Interviewer: The target is the DUF5672 domain-containing protein from Adineta steineri, and the binder is a nanobody. Residues are numbered straight along each chain.
Target sequence: MSTIKPIVTDYYPNIAVLVEFCTTDLIVTVVHNVNDHILSTWSIQIFHEKDNQYFIRNSTLAPLILSGKIILTYMNVVHGKNETNTLLTDLKFWQRVRGEKIFFFQIDSIMCRNSPHKITDYFQYDYIGYVDNGGFSLRSRNETLALLALRPYNKQMPEDVWYGLNLRQVNGLVAPVHIAKTFAVESLYYERPLGVHQFNLLCSVREKLFQTCSESRMAMFEKCK
Starting nanobody: QVQLVESGGGLVQPGGSLRLSCAASGFTFRYSHMNWYRQVPGQGLEWVTSISLGGKTYYADSVKGRFTVSRDNPKSTVSLQMNSLKPEDTGVYYCMAVPMEEGWTAHWGQGTQVTVSS

Here is the predicted structure of the unmutated complex.
């Protein structure tokens, strides 16, 4: 019987990604939330800055960092280069993401434990996310890199619209809105979504969502200053 | 069949105002990302503004503070209020829709001419 050698890789089939440069407890909260909703085989990659690295390493995330479940990647922030449209259309950034199926999340998002939906239900799509903000989205790295190599983003439109219109040029599949609202709620209500991001709902509608996703009360926080 | 019909263009003096309208049909308007583009003669097509299905607005730096995009979902219209117009705003303004119910494809109107001149 042959011995199967372990394969050491810096590249993963599935990865959840947070990009956050501020020092905030919300990093710890949302990373634990995401880790509880992804399979044990997923990795988490946190792109961080010099100022918040010590905080992250000495938080309750430390065991996950030591085990290799969480990968810390230093990112030197340059003025005007950290906003979402610029970052998510930067070929060099995408080359640094260490997985093929990528779940992007933010400190103002949360996943719902009582959802009937699983992140794997959306794997057929090369882009699924809410139109107003692509920072809570599931994306395919290969199709994204192929498009960026074919057609550089020139800031003529928000990045999520640009990907939605252009991914078909590299045979990428983009989720239609009636599917996307089950993935994430922001402006279009859905009763049992996979997650929520930056609520922009009437107060009465928010209360309905709080009943089916009590965690969503935590997604009301503003980003750090 | 998707149809987009722009109106409201015309000749206006510098500093003046115009309101463009785009009437849409053939798709579920409330599930769409709506856009205005403009074509300046001898230059490429320039993005001007967008409004998402949730009402979030985005503006090119050259028009921020002067232009306001809005949508009226019951009437299936998107509007562009253009104030403090400059000669460099001259061009053909196109409404562009991205319906999202079935798939993401761009659909363009025929355009409306805006001319800012004394």
């Amino acid at each position: 019987m042959s011995t199967i050698k372990p394969i050491v890789t810096d590249y993963y089939p599935n990865i959840a990604v947070l990009v956050e440069f501020c020092t905030t407890d919300l990093i710890v909260t949302v990373v634990h939330n995401v880790n509880d909703h992804i399979l044990s085989t997923w990795s988490i990659q946190i792109f961080h800055e010099k100022d918040n690295q010590y905080f992250i390493r000495n938080s309750t995330l430390a065991p996950l960092i030591l085990s290799g479940k969480i990968i810390l990647t230093y990112m030197n922030v340059v003025h005007g280069k950290n906003e979402t449209n610029t970052l998510l259309t930067d070929l060099k950034f995408w080359q640094r993401v260490r997985g093929e199926k990528i779940f992007f999340f933010q400190i103002d998002s949360i996943m719902c434990r009582n959802s009937p939906h699983k992140i794997t239900d959306y794997f057929q799509y090369d882009y699924i996310g809410y139109v107003d903000n692509g920072g809570f989205s599931l994306r395919s790295r290969n199709e994204t890199l192929a498009l960026l190599a074919l057609r550089p983003y020139n800031k003529q439109m928000p990045e999520d619209v640009w990907y939605g219109l252009n991914l078909r040029q590299v045979n990428g599949l983009v989720a239609p809105v009636h599917i996307a609202k089950t993935f994430a709620v922001e402006s279009l209500y859905y009763e049992r979504p996979l997650g929520v991001h930056q609520f922009n709902l009437l107060c009465s509608v928010r209360e309905k969502l709080f009943q089916t996703c009590s965690e969503s009360r935590m997604a009301m926080f503003e980003k750090c200053k | 069949q998707v149809q987009l019909v722009e109106s409201g263009g015309g000749l206006v003096q510098p500093g003046g105002s115009l309101r463009l309208s785009c009437a849409a049909s053939g798709f579920t308007f409330r599930y769409s990302h709506m856009n205005w583009y403009r074509q300046v003669p001898g230059q490429g097509l320039e993005w001007v503004t967008s409004i998402s299905l949730g009402g979030k607005t985005y503006y090119a730096d050259s028009v921020k503070g002067r232009f306001t995009v809005s949508r009226d979902n019951p009437k299936s219209t998107v509007s562009l209020q253009m104030n403090s117009l400059k000669p460099e705003d001259t061009g053909v303004y196109y409404c562009m829709a991205v319906p999202m119910e079935e798939g993401w494809t761009a659909h363009w109107g025929q355009g409306t001419q805006v001319t800012v001149s004394s």
Every structure and every effect on binding discussed here is computed by a model, not measured in a laboratory.

Interviewer: The first step is L to N at position 53. What does the old residue do?

Designer: L53 sits in CDR2 and rests against the target's V131 and L188, two greasy side chains. With N there, predicted affinity is much lower, so the template stays as it is. The model no longer places the new residue reliably. A likely reason is that a polar side chain suits this greasy patch poorly.

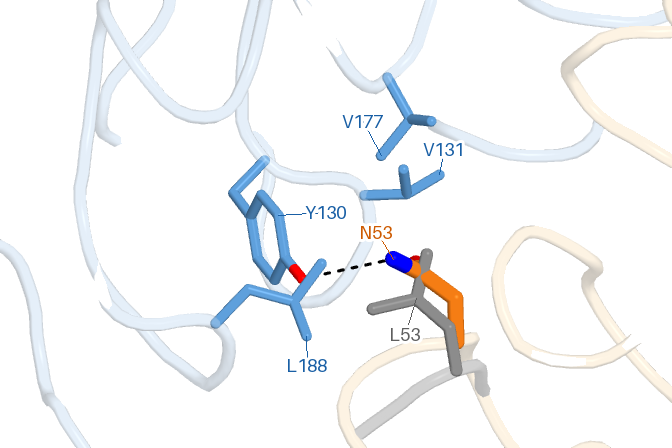
L to N at position 53, with the old side chain in gray, the new one in orange and the target's Y130, V131, V177 and L188 in blue. In every panel, a dashed line is a polar contact in that particular model; the description keeps to bonds found in a majority of the models.

Interviewer: Next come three mutations together: S to E at position 52, M to I at position 96 and E to D at position 102.

Designer: In CDR2, S52 hydrogen-bonds to the target's D132. In CDR3, M96 has no steady contact and E102 only grazes P176. The combination is predicted to be strongly deleterious and is dropped. None of the three new residues gets a reliable placement. E52 would put a negative charge near the acidic D132, so repulsion may contribute, but the step can't separate the three.

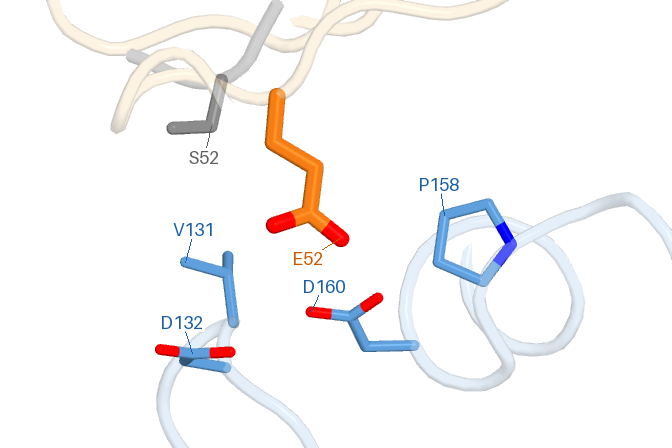
S to E at position 52, near the target's V131, D132, P158 and D160.

Interviewer: Position 52 again, now S to P, with Y to R at position 58 and A to V at position 106?

Designer: S52 still has its hydrogen bond to D132, Y58 in CDR2 lies against P158, and A106 in CDR3 makes slight contact with L165. Predicted binding is far weaker with this trio, and the template is kept. Again the model finds no dependable position for the new residues. One plausible factor is that proline's side chain can't replace serine's hydrogen bond; the shares of the other two mutations are unknown.

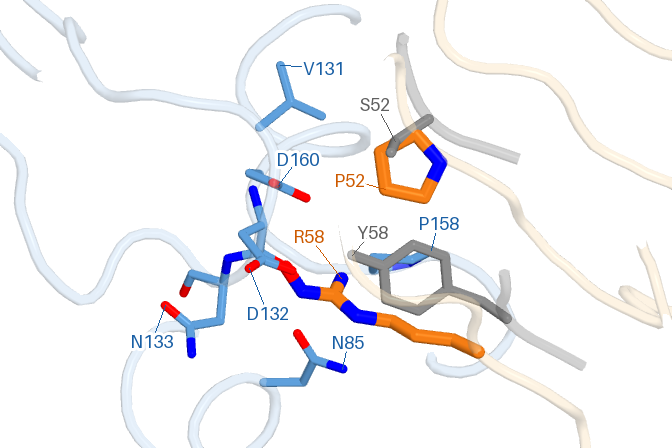
S to P at position 52 and Y to R at position 58, near the target's N85, V131, D132, N133, P158 and D160.

Interviewer: What about S to R at position 52, paired with E to W at position 102?

Designer: The residues being replaced are the same S52, bonded to D132, and E102, lightly touching P176. Predicted affinity is higher, and both mutations join the template. R52 now forms a salt bridge with D160, lies against D132 and hydrogen-bonds to the backbone of V131 and D132. W102 still only grazes P176. Positive charge facing two acidic residues probably helps, though the pair was not split. H33 and Y58 give up their packing on V161 and P158, while H33 gains a hydrogen bond to the backbone of V131.

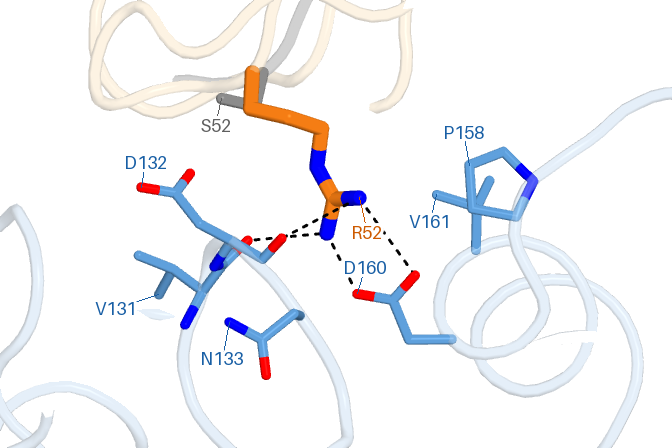
S to R at position 52, near the target's V131, D132, N133, P158, D160 and V161.

Interviewer: Then a single mutation, H to D at position 33.

Designer: H33, in CDR1, is now the residue bonded to V131's backbone. Swapping it is predicted to be neutral, and the template keeps H33. D33 loses that bond and sits close to D132, a like charge. Elsewhere, R52 gains contact with P158, W102 packs on H178, and E101's backbone hydrogen-bonds to H178. These gains may offset the loss.

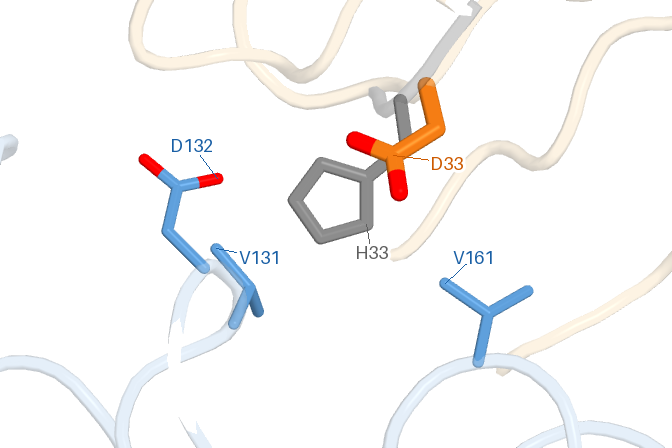
H to D at position 33, near the target's V131, D132 and V161.

Interviewer: The next step is G to T at position 103, also alone.

Designer: G103 in CDR3 makes only passing contact with V174 and P176. With T, predicted binding is stronger, and the mutation is carried forward. T103 lies against R168, and its neighbour W102 now packs on H178. The likely reason is simple: threonine has a side chain to offer where glycine has none.

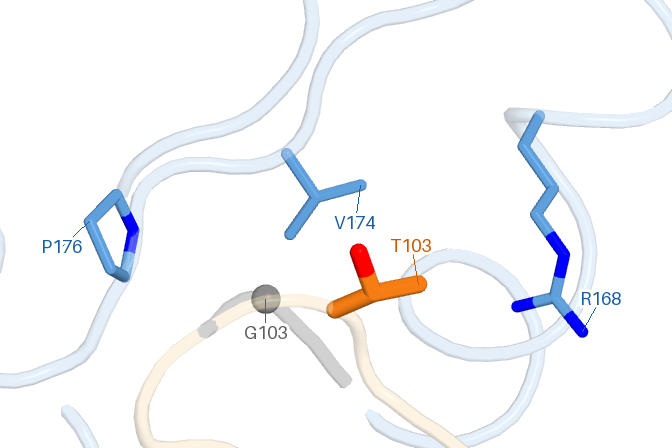
G to T at position 103, near the target's R168, V174 and P176.

Interviewer: Now R to N at position 52, G to Q at position 54 and T to G at position 105.

Designer: R52 holds its salt bridge with D160 and its contacts at D132 and V131. G54's backbone hydrogen-bonds to D132, and T105 brushes L165 and R168. Predicted affinity drops sharply, and the template is unchanged. N52 keeps a hydrogen bond to D132, and Q54 gains one to S187 along with packing there. Those contacts evidently don't compensate; losing arginine's charge is a reasonable suspect, but three mutations changed at once.

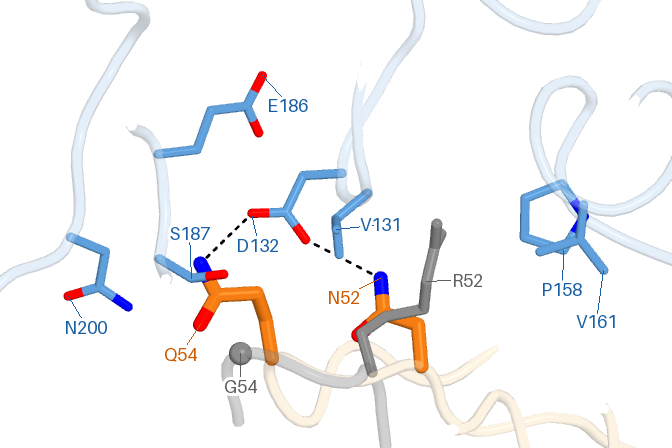
R to N at position 52 and G to Q at position 54, near the target's V131, D132, P158, V161, E186, S187 and N200.

Interviewer: And R to S at position 52 with W to D at position 102 and W to R at position 104?

Designer: Besides R52, this removes W102 from H178 and W104 from V161, G164 and V174, where W104's backbone also hydrogen-bonds to R168. The trio is predicted to be highly deleterious and is rejected. The new residues have no trustworthy placement. Two aromatic surfaces and a useful charge disappear together, which could explain the loss without showing which matters most.

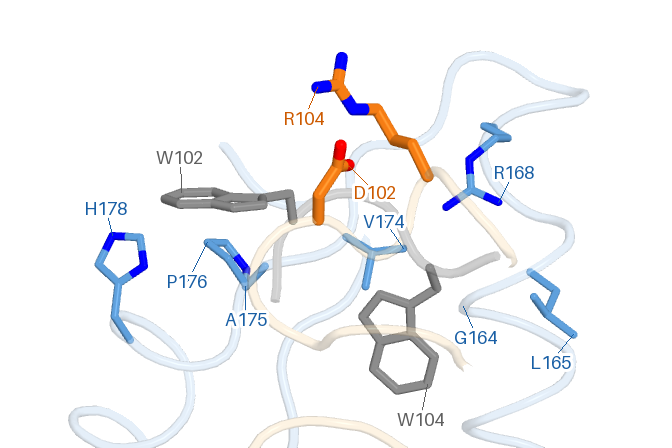
W to D at position 102 and W to R at position 104, near the target's G164, L165, R168, V174, A175, P176 and H178.

Interviewer: Position 104 returns as W to Q, along with H to I at position 33.

Designer: W104 covers V161, G164 and V174, while H33 packs on V161 and bonds to V131's backbone. Predicted binding is much weaker, so neither mutation is kept. Q104 retains only the backbone hydrogen bond to R168, and I33 merely grazes V161. Glutamine is smaller and more polar than tryptophan, a probable handicap here. Bonds from R52 and G54 to D132 also vanish.

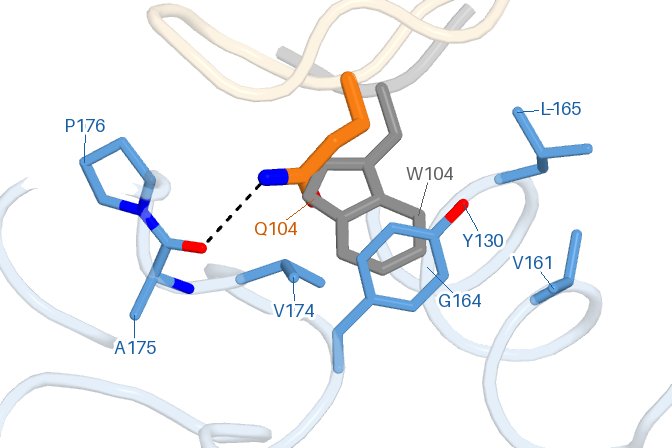
W to Q at position 104, near the target's Y130, V161, G164, L165, V174, A175 and P176.

Interviewer: Would P at position 104 fare differently, combined with G to S at position 54?

Designer: The same W104 contacts are at stake, plus the bond from G54's backbone to D132. Here too predicted affinity is far lower, and the template stands. P104 still packs on G164 and V174 but not V161, and its hydrogen bond to R168 is gone. S54 does bond to D132. Proline's smaller surface probably fills the site less well, although the S54 mutation is not tested separately.

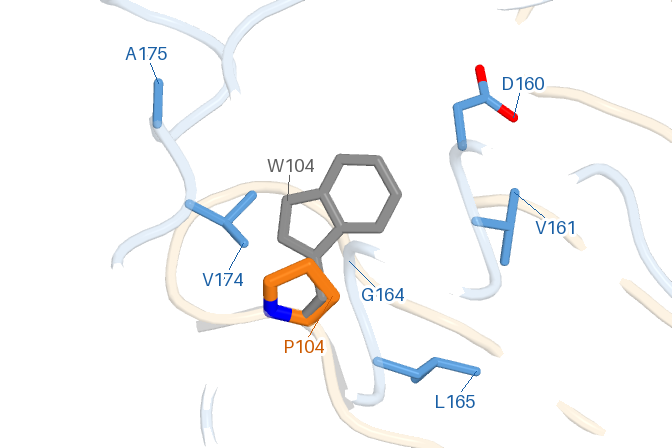
W to P at position 104, near the target's D160, V161, G164, L165, V174 and A175.

Interviewer: Next, Y to M at position 31 and E to D at position 101.

Designer: Y31 in CDR1 packs on V177; E101 in CDR3 lightly touches P176, V177 and H178. The pair is predicted to be severely deleterious and goes no further. Yet M31 packs on both V177 and L188, and W102 gains Y125 and P176. H33 loses its bond to V131's backbone, and W104 loses V161. The contacts don't clearly account for so large a drop.

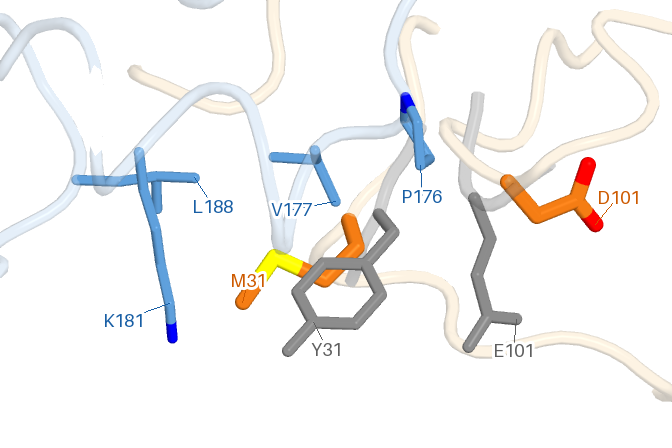
Y to M at position 31 and E to D at position 101, near the target's P176, V177, K181 and L188.

Interviewer: Then H to D at position 33 reappears, with Y to R at position 58 and A to E at position 106.

Designer: H33 touches V161 and V131's backbone, Y58 barely meets D132, and A106 packs on L165. Predicted affinity is higher, and all three enter the template. R58 packs on P158 and hydrogen-bonds to the backbone of Q156, E106 stays against L165, and R52 adds a salt bridge with D132. R58's longer reach may help, but the credit remains shared.

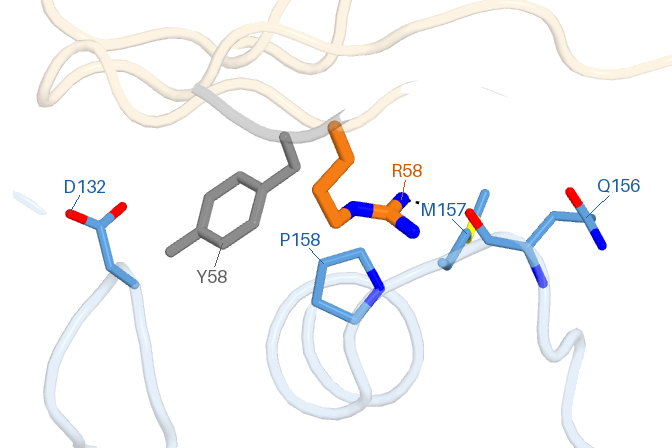
Y to R at position 58, near the target's D132, Q156, M157 and P158.

Interviewer: What does K to H at position 56 do?

Designer: K56 in CDR2 packs on D132 and forms a salt bridge with E186. Replacing it is predicted to be neutral, and the template keeps K. H56 only skims D132, so the salt bridge seems to add little to the prediction.

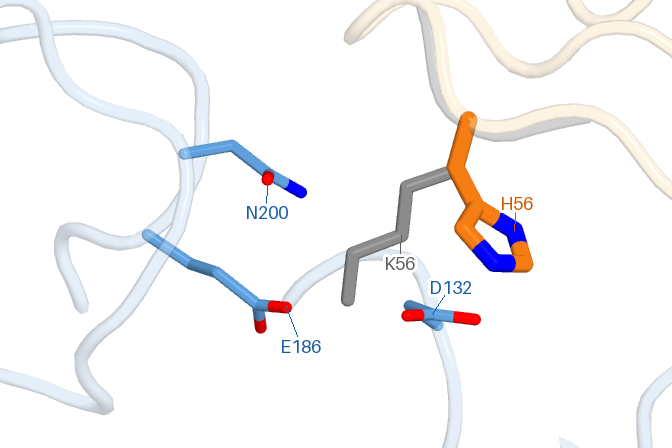
K to H at position 56, near the target's D132, E186 and N200.

Interviewer: And the same mutation with R to E at position 30 and E to D at position 101?

Designer: R30 has no steady contact, K56 is as before, and E101's backbone bonds to H178. There is essentially no change in predicted binding, and the template stays. H56 again just skims D132, D101 grazes P176, and E30 touches nothing steadily. W102 gains Y125, P176 and I179 while W104 loses V161, a trade that may balance out.

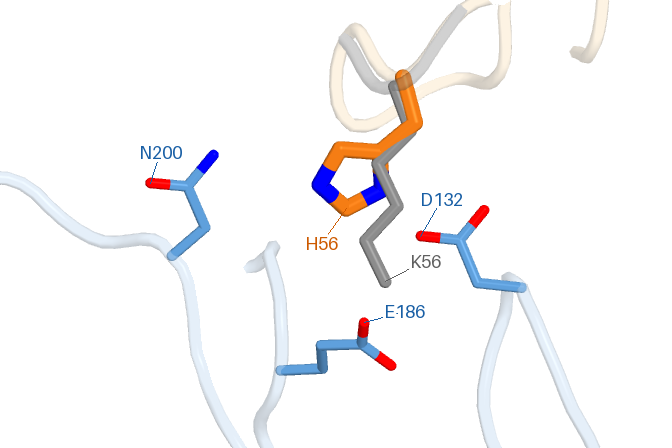
K to H at position 56, in the variant that also changes positions 30 and 101, near the target's D132, E186 and N200.

Interviewer: Where does that leave the design?

Designer: The best design is the template from the step that added D33, R58 and E106. Its predicted affinity is far higher than the start's, and its modelled interface is confident.
Final nanobody: QVQLVESGGGLVQPGGSLRLSCAASGFTFRYSDMNWYRQVPGQGLEWVTSIRLGGKTRYADSVKGRFTVSRDNPKSTVSLQMNSLKPEDTGVYYCMAVPMEWTWTEHWGQGTQVTVSS

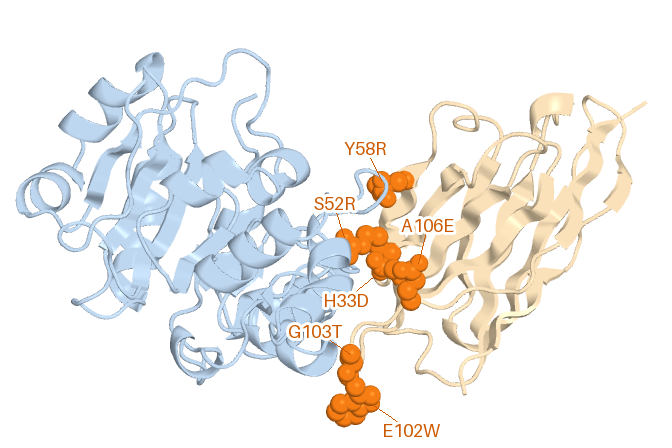
The whole final complex, with the target in pale blue, the nanobody in pale orange and the side chains that differ from the start as orange spheres.

Interviewer: So what does this target want from a binder?

Designer: The predictions favor arginine at position 52, facing D132 and D160; E, P, N and S all appear in losing combinations there. They favor a greasy residue at 53, against V131 and L188, where N alone is costly. Tryptophan at 104 fills the area around V161, G164 and V174, and R, Q and P each accompany large losses. Threonine at 103 helps by itself.

Other lessons are less certain. Tyrosine at 31 looks worth keeping, since M fails alongside D101, and D101 is tolerated in another combination. W102 and R58 make useful contacts, but neither is isolated. D33 is neutral alone and part of a winning trio later. Position 56 tolerates histidine. Above all, avoid polar replacements at 53, small or polar ones at 104, and giving up the positive charge at 52.